# A minibinder against an HTH cro/C1-type domain-containing protein

The target is an HTH cro/C1-type domain-containing protein.

Target sequence: MDYKTRIKNLREDHDKRQKEVADYLGTSQTMYARYERGANEMPLRHLIRLAQYYDVDMNYLCGLSNIKNPYPQK

Starting binder: DDDDDEEDEEIKEVFEFLLKVLGGKISRLKKIAALAAKLVASDNYKDYTLKEILNIASKAGLKGNVDKRVFLYLITNFDPKTIKKIYKLAKKQ

Computed backbone of the complex, before any changes:
Amino acid sequence: MDYKTRIKNLREDHDKRQKEVADYLGTSQTMYARYERGANEMPLRHLIRLAQYYDVDMNYLCGLSNIKNPYPQK
Amino acid sequence: DDDDDEEDEEIKEVFEFLLKVLGGKISRLKKIAALAAKLVASDNYKDYTLKEILNIASKAGLKGNVDKRVFLYLITNFDPKTIKKIYKLAKKQ
Repeated sequence: MDYKTRIKNLREDHDKRQKEVADYLGTSQTMYARYERGANEMPLRHLIRLAQYYDVDMNYLCGLSNIKNPYPQK
Repeated sequence: DDDDDEEDEEIKEVFEFLLKVLGGKISRLKKIAALAAKLVASDNYKDYTLKEILNIASKAGLKGNVDKRVFLYLITNFDPKTIKKIYKLAKKQ
């Protein structure tokens, strides 16, 4: 169960650079790279924003599900 | 005022969907919603890691993967007021 792999794949599939995602999260590119490779664990606040950024359910983002949006959307 | 009516219908839709996901087990949904409402009310939960959040669920007795997924969905998509409405619907059943 590896959310870091899911997040990397989502970024690459959307043709985003690490700097672009870091800017969206309000963090440095260096810190984002550490999150993505697992040197630091990402806090829930960043995971929530990434789920919004890629328009997927949190369980999908976190690798707990393979269904992007299985629940009712707000 | 129209937004309140639309929100209530959306909350009912979410409630019914989650209940179906949990096999119709009202007690499971009630337990999950109560825990989610308590956690989100603290406002500190967004500083926790995924591992810490899932550990909180496990220690509170959410043993199944389905229960943990419903828990994560609630705490990341809804404010405490809305989660409490879902809890109240489960309690009323």

Every structure and binding outcome described here was predicted by computation, and none was measured.

## Binder helix 1 and the contacts around it

E13D probably made no difference to binding. Neither glutamate nor the shorter aspartate kept up a contact with the target from this position in binder helix 1. The starting design remained the running best.

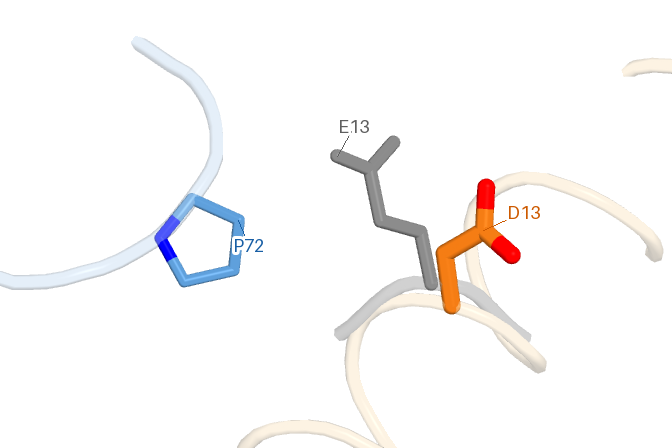
E13D near target P72, with the old side chain in gray, the new one in orange and target residues in blue. Dashes in these pictures mark polar contacts in a single prediction; the description keeps to bonds found in a majority of the models.

When K46Y and R69Y were introduced together, predicted binding declined sharply. In the binder loop, Y46 kept lysine's backbone hydrogen bonds to target L44 and R45. In helix 4, Y69 stayed with target N59 but traded L64 for S65, while binder L18 and Y73 lost their packing against target Y71. The ring at 69 may have disturbed that patch, though the two changes could not be separated.

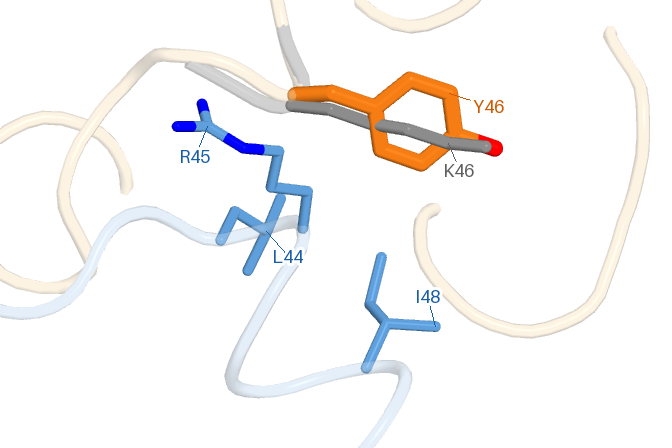
K46Y beside target L44, R45 and I48.

For the binder carrying V14Q and K51Y, association was predicted to be disfavored relative to the running best. Binder V14 had rested against target P72, which the polar glutamine only grazed. Y51, in helix 3, reached target Y3 and E41, but binder L18 left target Y71. The new contacts perhaps failed to repay the loss of nonpolar packing near the target's C-terminus.

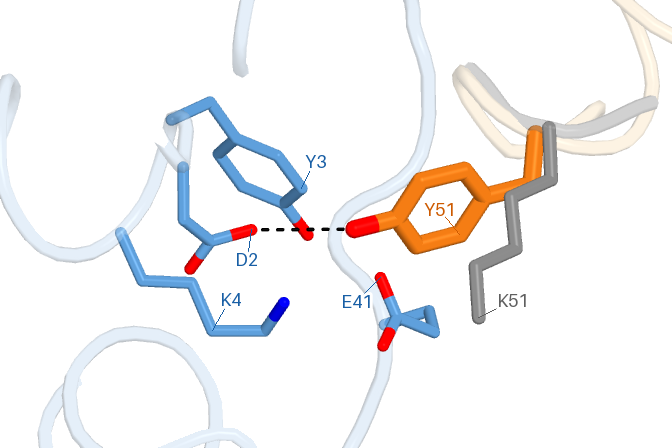
K51Y with target D2, Y3, K4 and E41.

## The binder loop and the flanking helices

The K46A/V70F mutant was expected to bind less avidly than the running best. Alanine preserved the loop's backbone hydrogen bonds but no longer reached target I48. In binder helix 4, F70 leaned on target Y71, which valine had hardly met, and binder L18 again lost that tyrosine. The added ring may have displaced an existing contact.

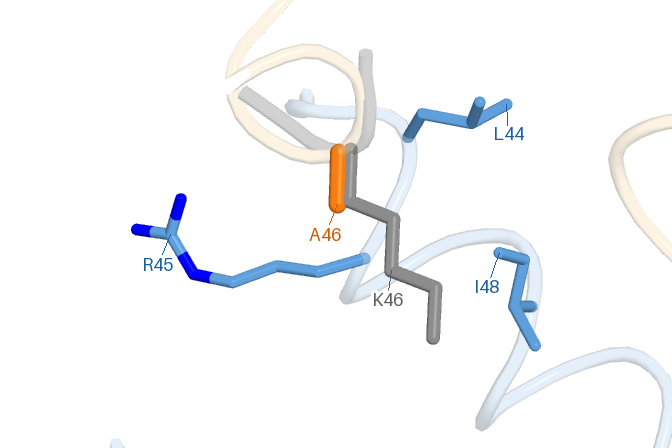
K46A next to target L44, R45 and I48.

The predicted outcome of K46L with T76S was a gain in binding, and this variant became the running best. Binder L46 retained the backbone hydrogen bonds and lay against target R45, though no longer against I48. In helix 4, S76 kept target I48 and M58 but gave up L44. These losses did not explain the gain. Removing a positive charge beside target R45 might have helped, but neither change was tested alone.

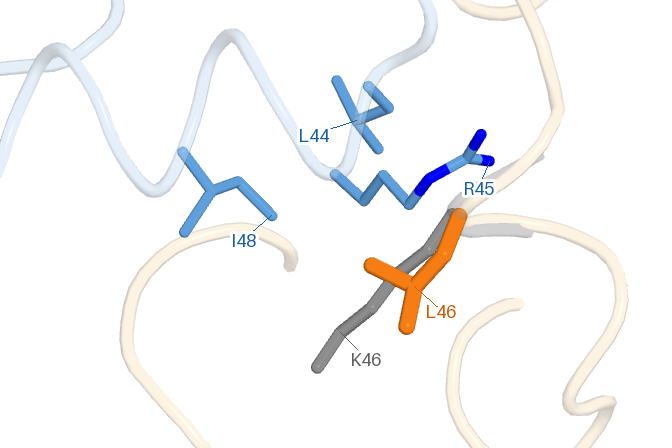
K46L alongside target L44, R45 and I48.

Y45F with S76R probably impaired binding severely. In the binder loop, F45 added target I48 to tyrosine's contact with L44. The long R76 reached target A51 and Q52 and hydrogen-bonded to the backbone of A51 and V56. Across the interface, binder V14, F17 and L18 lost contacts with target P72, P70 and Y71, respectively. A bulky side chain at 76 may have tilted the binder, although F45 could have contributed.

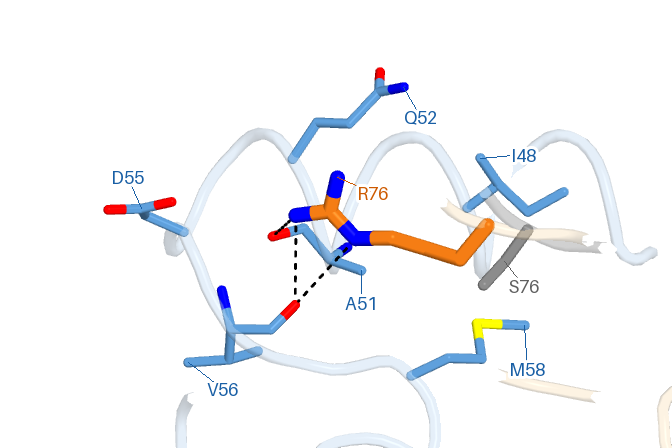
S76R among target I48, A51, Q52, D55, V56 and M58.

With K84F introduced into the running best, modelled binding held steady. Both side chains lay away from the target, in binder helix 5, so the added hydrophobic surface had no partner there. The change was not kept.

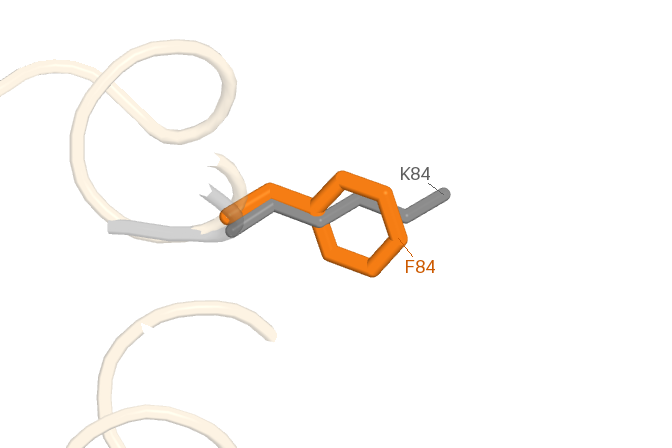
K84F, with no target residue near enough to be drawn.

For the binder carrying L46M, predicted association was on par with the running best. The flexible methionine kept the backbone hydrogen bonds and the contact with target R45, and also reached I48. That extra reach apparently mattered little, and leucine stayed.

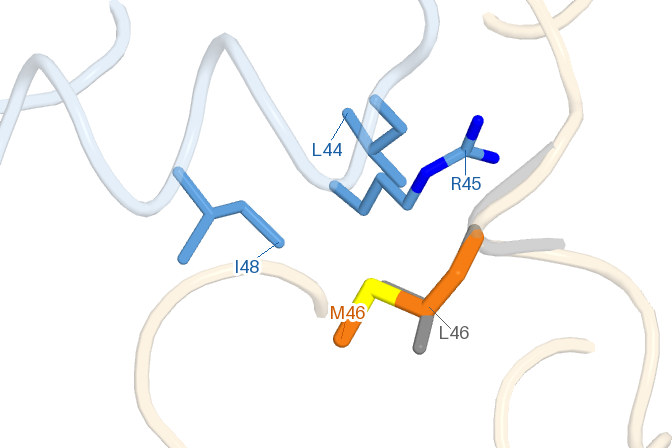
L46M beside target L44, R45 and I48.

The L46P/I75V mutant was expected to bind less avidly than the running best. Proline has no backbone NH to donate, and binder position 46 lost both its hydrogen bond to target L44 and its packing against R45. In helix 4, I75 had only brushed target L44 and I48, and valine still brushed I48. The broken backbone pairing was the likelier cause, though it was not isolated.

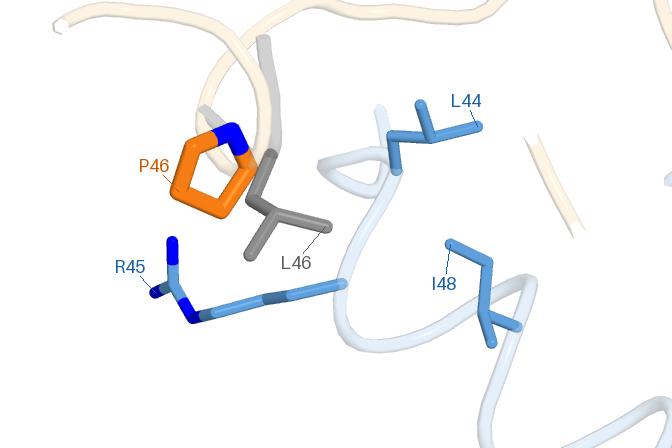
L46P facing target L44, R45 and I48.

The computed outcome of L46I with L50F was a loss of binding. Binder I46 made the same contacts as leucine. In helix 3, F50 added target L64 to its contact with C62, but binder L54 lost L64 and binder S76 lost target I48. The ring may have crowded its neighbor, or the β-branched isoleucine may have suited the loop less well.

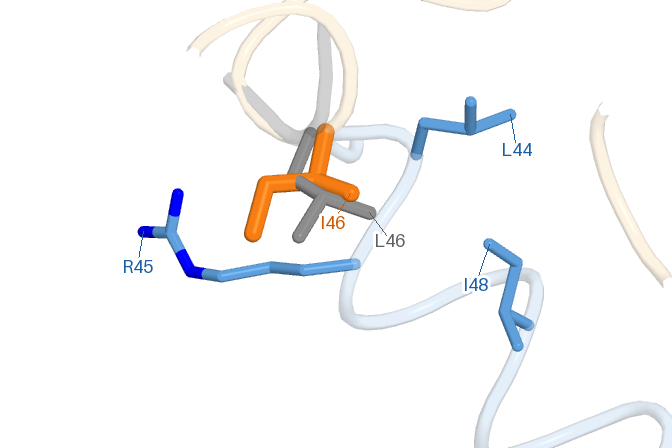
L46I next to target L44, R45 and I48.

## Binder helices 3 and 4 and the target's C-terminal stretch

L72S with N77D probably weakened binding greatly. Both changes lay in binder helix 4. L72 had nestled against target M58 and N59, whereas serine offered only a hydrogen bond to N59. N77 had skimmed target K74, and aspartate put a negative charge near target D57. Binder V14, F17 and L18 also lost contacts with target P70 through P72. Lost hydrophobic packing and charge repulsion were both plausible causes.

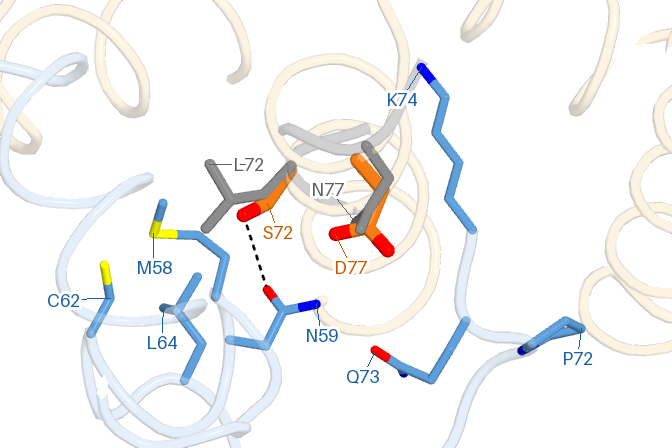
L72S and N77D with target M58, N59, C62, L64, P72, Q73 and K74.

When L46A and L54A were introduced, predicted binding declined. Binder A46 kept leucine's contacts, but A54 in helix 3 was too short to reach target L64. Binder L50 picked up target Y3 and L47, while binder S76 lost target I48. Uncovering target L64 offered the simplest explanation, without ruling out a cost at position 46.

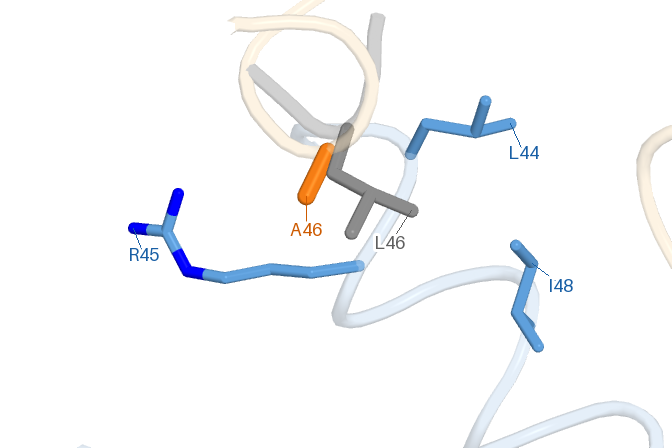
L46A beside target L44, R45 and I48.

For the binder carrying R69F, association was computed to be disfavored relative to the running best. Like tyrosine earlier, phenylalanine stayed with target N59 but left L64 for S65, and it also met P70. Binder E13 and V14 gained contacts with target Y71, while binder L18 lost Y71, V14 lost target P72 and L54 lost target L64. This single change suggested that a rigid ring fitted poorly here and rearranged the surrounding packing.

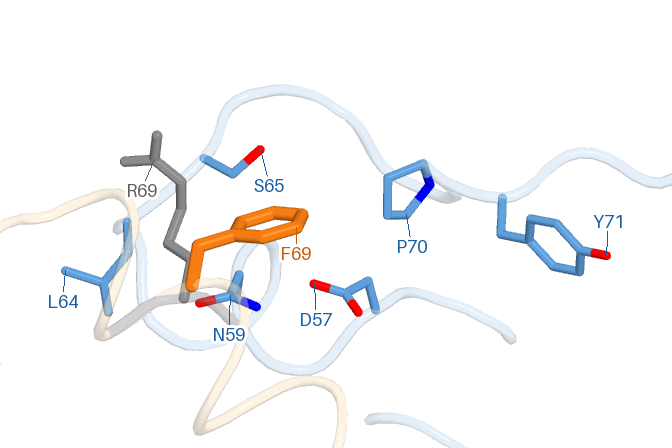
R69F among target D57, N59, L64, S65, P70 and Y71.

The L46E/Y73M mutant was expected to bind less avidly than the running best. Binder E46 kept leucine's contacts but formed no salt bridge with target R45. In helix 4, M73 still lay against target Y71 but, lacking a hydroxyl, lost the hydrogen bond to the backbone of target P72. Binder V14 and L54 also parted from target P72 and L64, respectively. Tyrosine's combination of ring and hydroxyl may therefore have mattered.

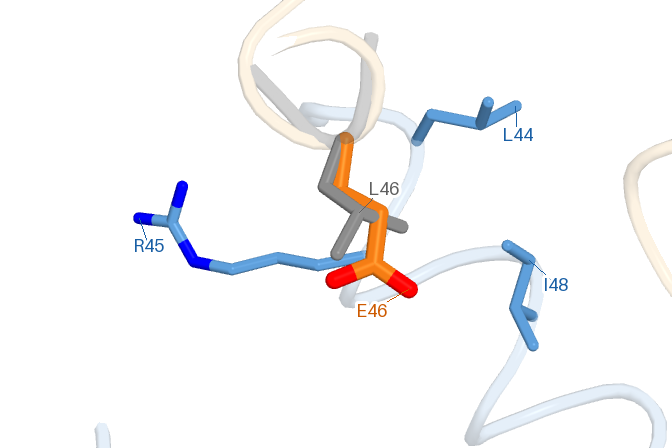
L46E facing target L44, R45 and I48.

## Around target L64 and Y71

The predicted outcome of R69Q was a gain in binding, making this variant the running best. Glutamine kept arginine's contacts with target N59 and L64, added hydrogen bonds to the L64 backbone and to Y71, and lay against Y71. Binder V70 and Y73 gained packing with target Y71 and P72, respectively, although binder V14, F17 and S76 each gave up a contact. The shorter amide, able to donate and accept hydrogen bonds, seemed well placed to link target L64 and Y71.

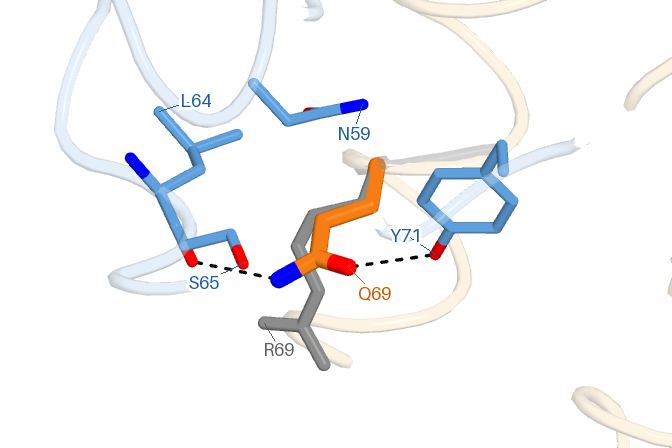
R69Q with target N59, L64, S65 and Y71.

L18R probably impaired binding severely. From binder helix 1, arginine still touched target Y71, and binder V21 gained contacts with target P70 and Y71. However, binder Q69 and V70 both lost their hold on Y71. A long, charged side chain in place of leucine appeared to disrupt the cluster around that ring.

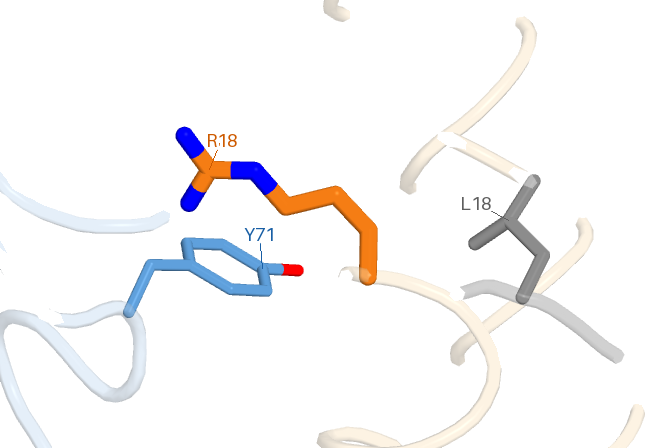
L18R beside target Y71, with the old binder overlaid on the new pose.

When Q69M was introduced into the running best, modelled binding declined. Methionine remained against target N59 and L64 but lost contact with Y71 and the hydrogen bond to the L64 backbone. Binder L54 and V70 also lost target L64 and Y71, respectively. Since the side chains are similar in size, the comparison pointed to the amide as the useful feature, and Q69 stayed.

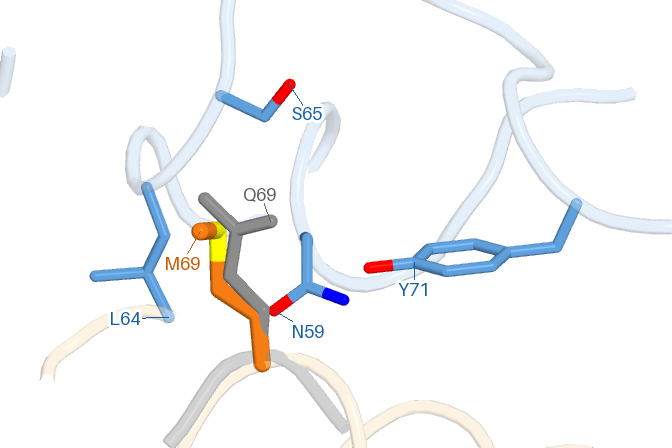
Q69M with target N59, L64, S65 and Y71.

## The interface as a whole

The best design overall carried K46L, T76S and R69Q. It was predicted to bind far better than the starting design, and its interface was modelled with confidence.

Final binder: DDDDDEEDEEIKEVFEFLLKVLGGKISRLKKIAALAAKLVASDNYLDYTLKEILNIASKAGLKGNVDKQVFLYLISNFDPKTIKKIYKLAKKQ

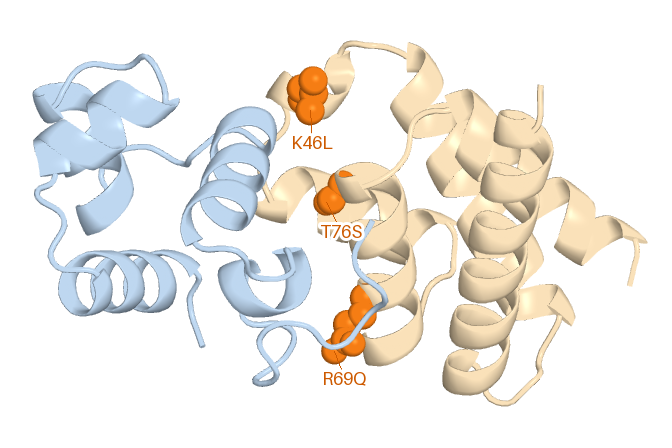
The final complex, with the target in pale blue, the binder in pale orange and the side chains that differ from the start as orange spheres.

At target L44 and R45, the predictions favored a binder loop that paired backbone to backbone through positions 46 and 48, with binder D47 forming a salt bridge to R45. Leucine and methionine served about equally at 46, while proline sacrificed part of the pairing.

Against target M58, C62 and L64, the favored designs kept leucines at binder positions 50, 54 and 72, with a small serine at 76. These preferences were tentative because they came from paired changes, as was the caution against arginine at 76 or a negative charge at 77, near target D57.

The clearest predicted preferences surrounded target Y71. Binder position 69 did best with glutamine, which hydrogen-bonded to both Y71 and the L64 backbone, and binder position 18 with leucine rather than arginine. Binder F17, V70 and Y73 completed that cluster. The predictions argued against an aromatic ring or methionine at 69, and against adding bulk that gained a contact by displacing those already holding target L64 and Y71.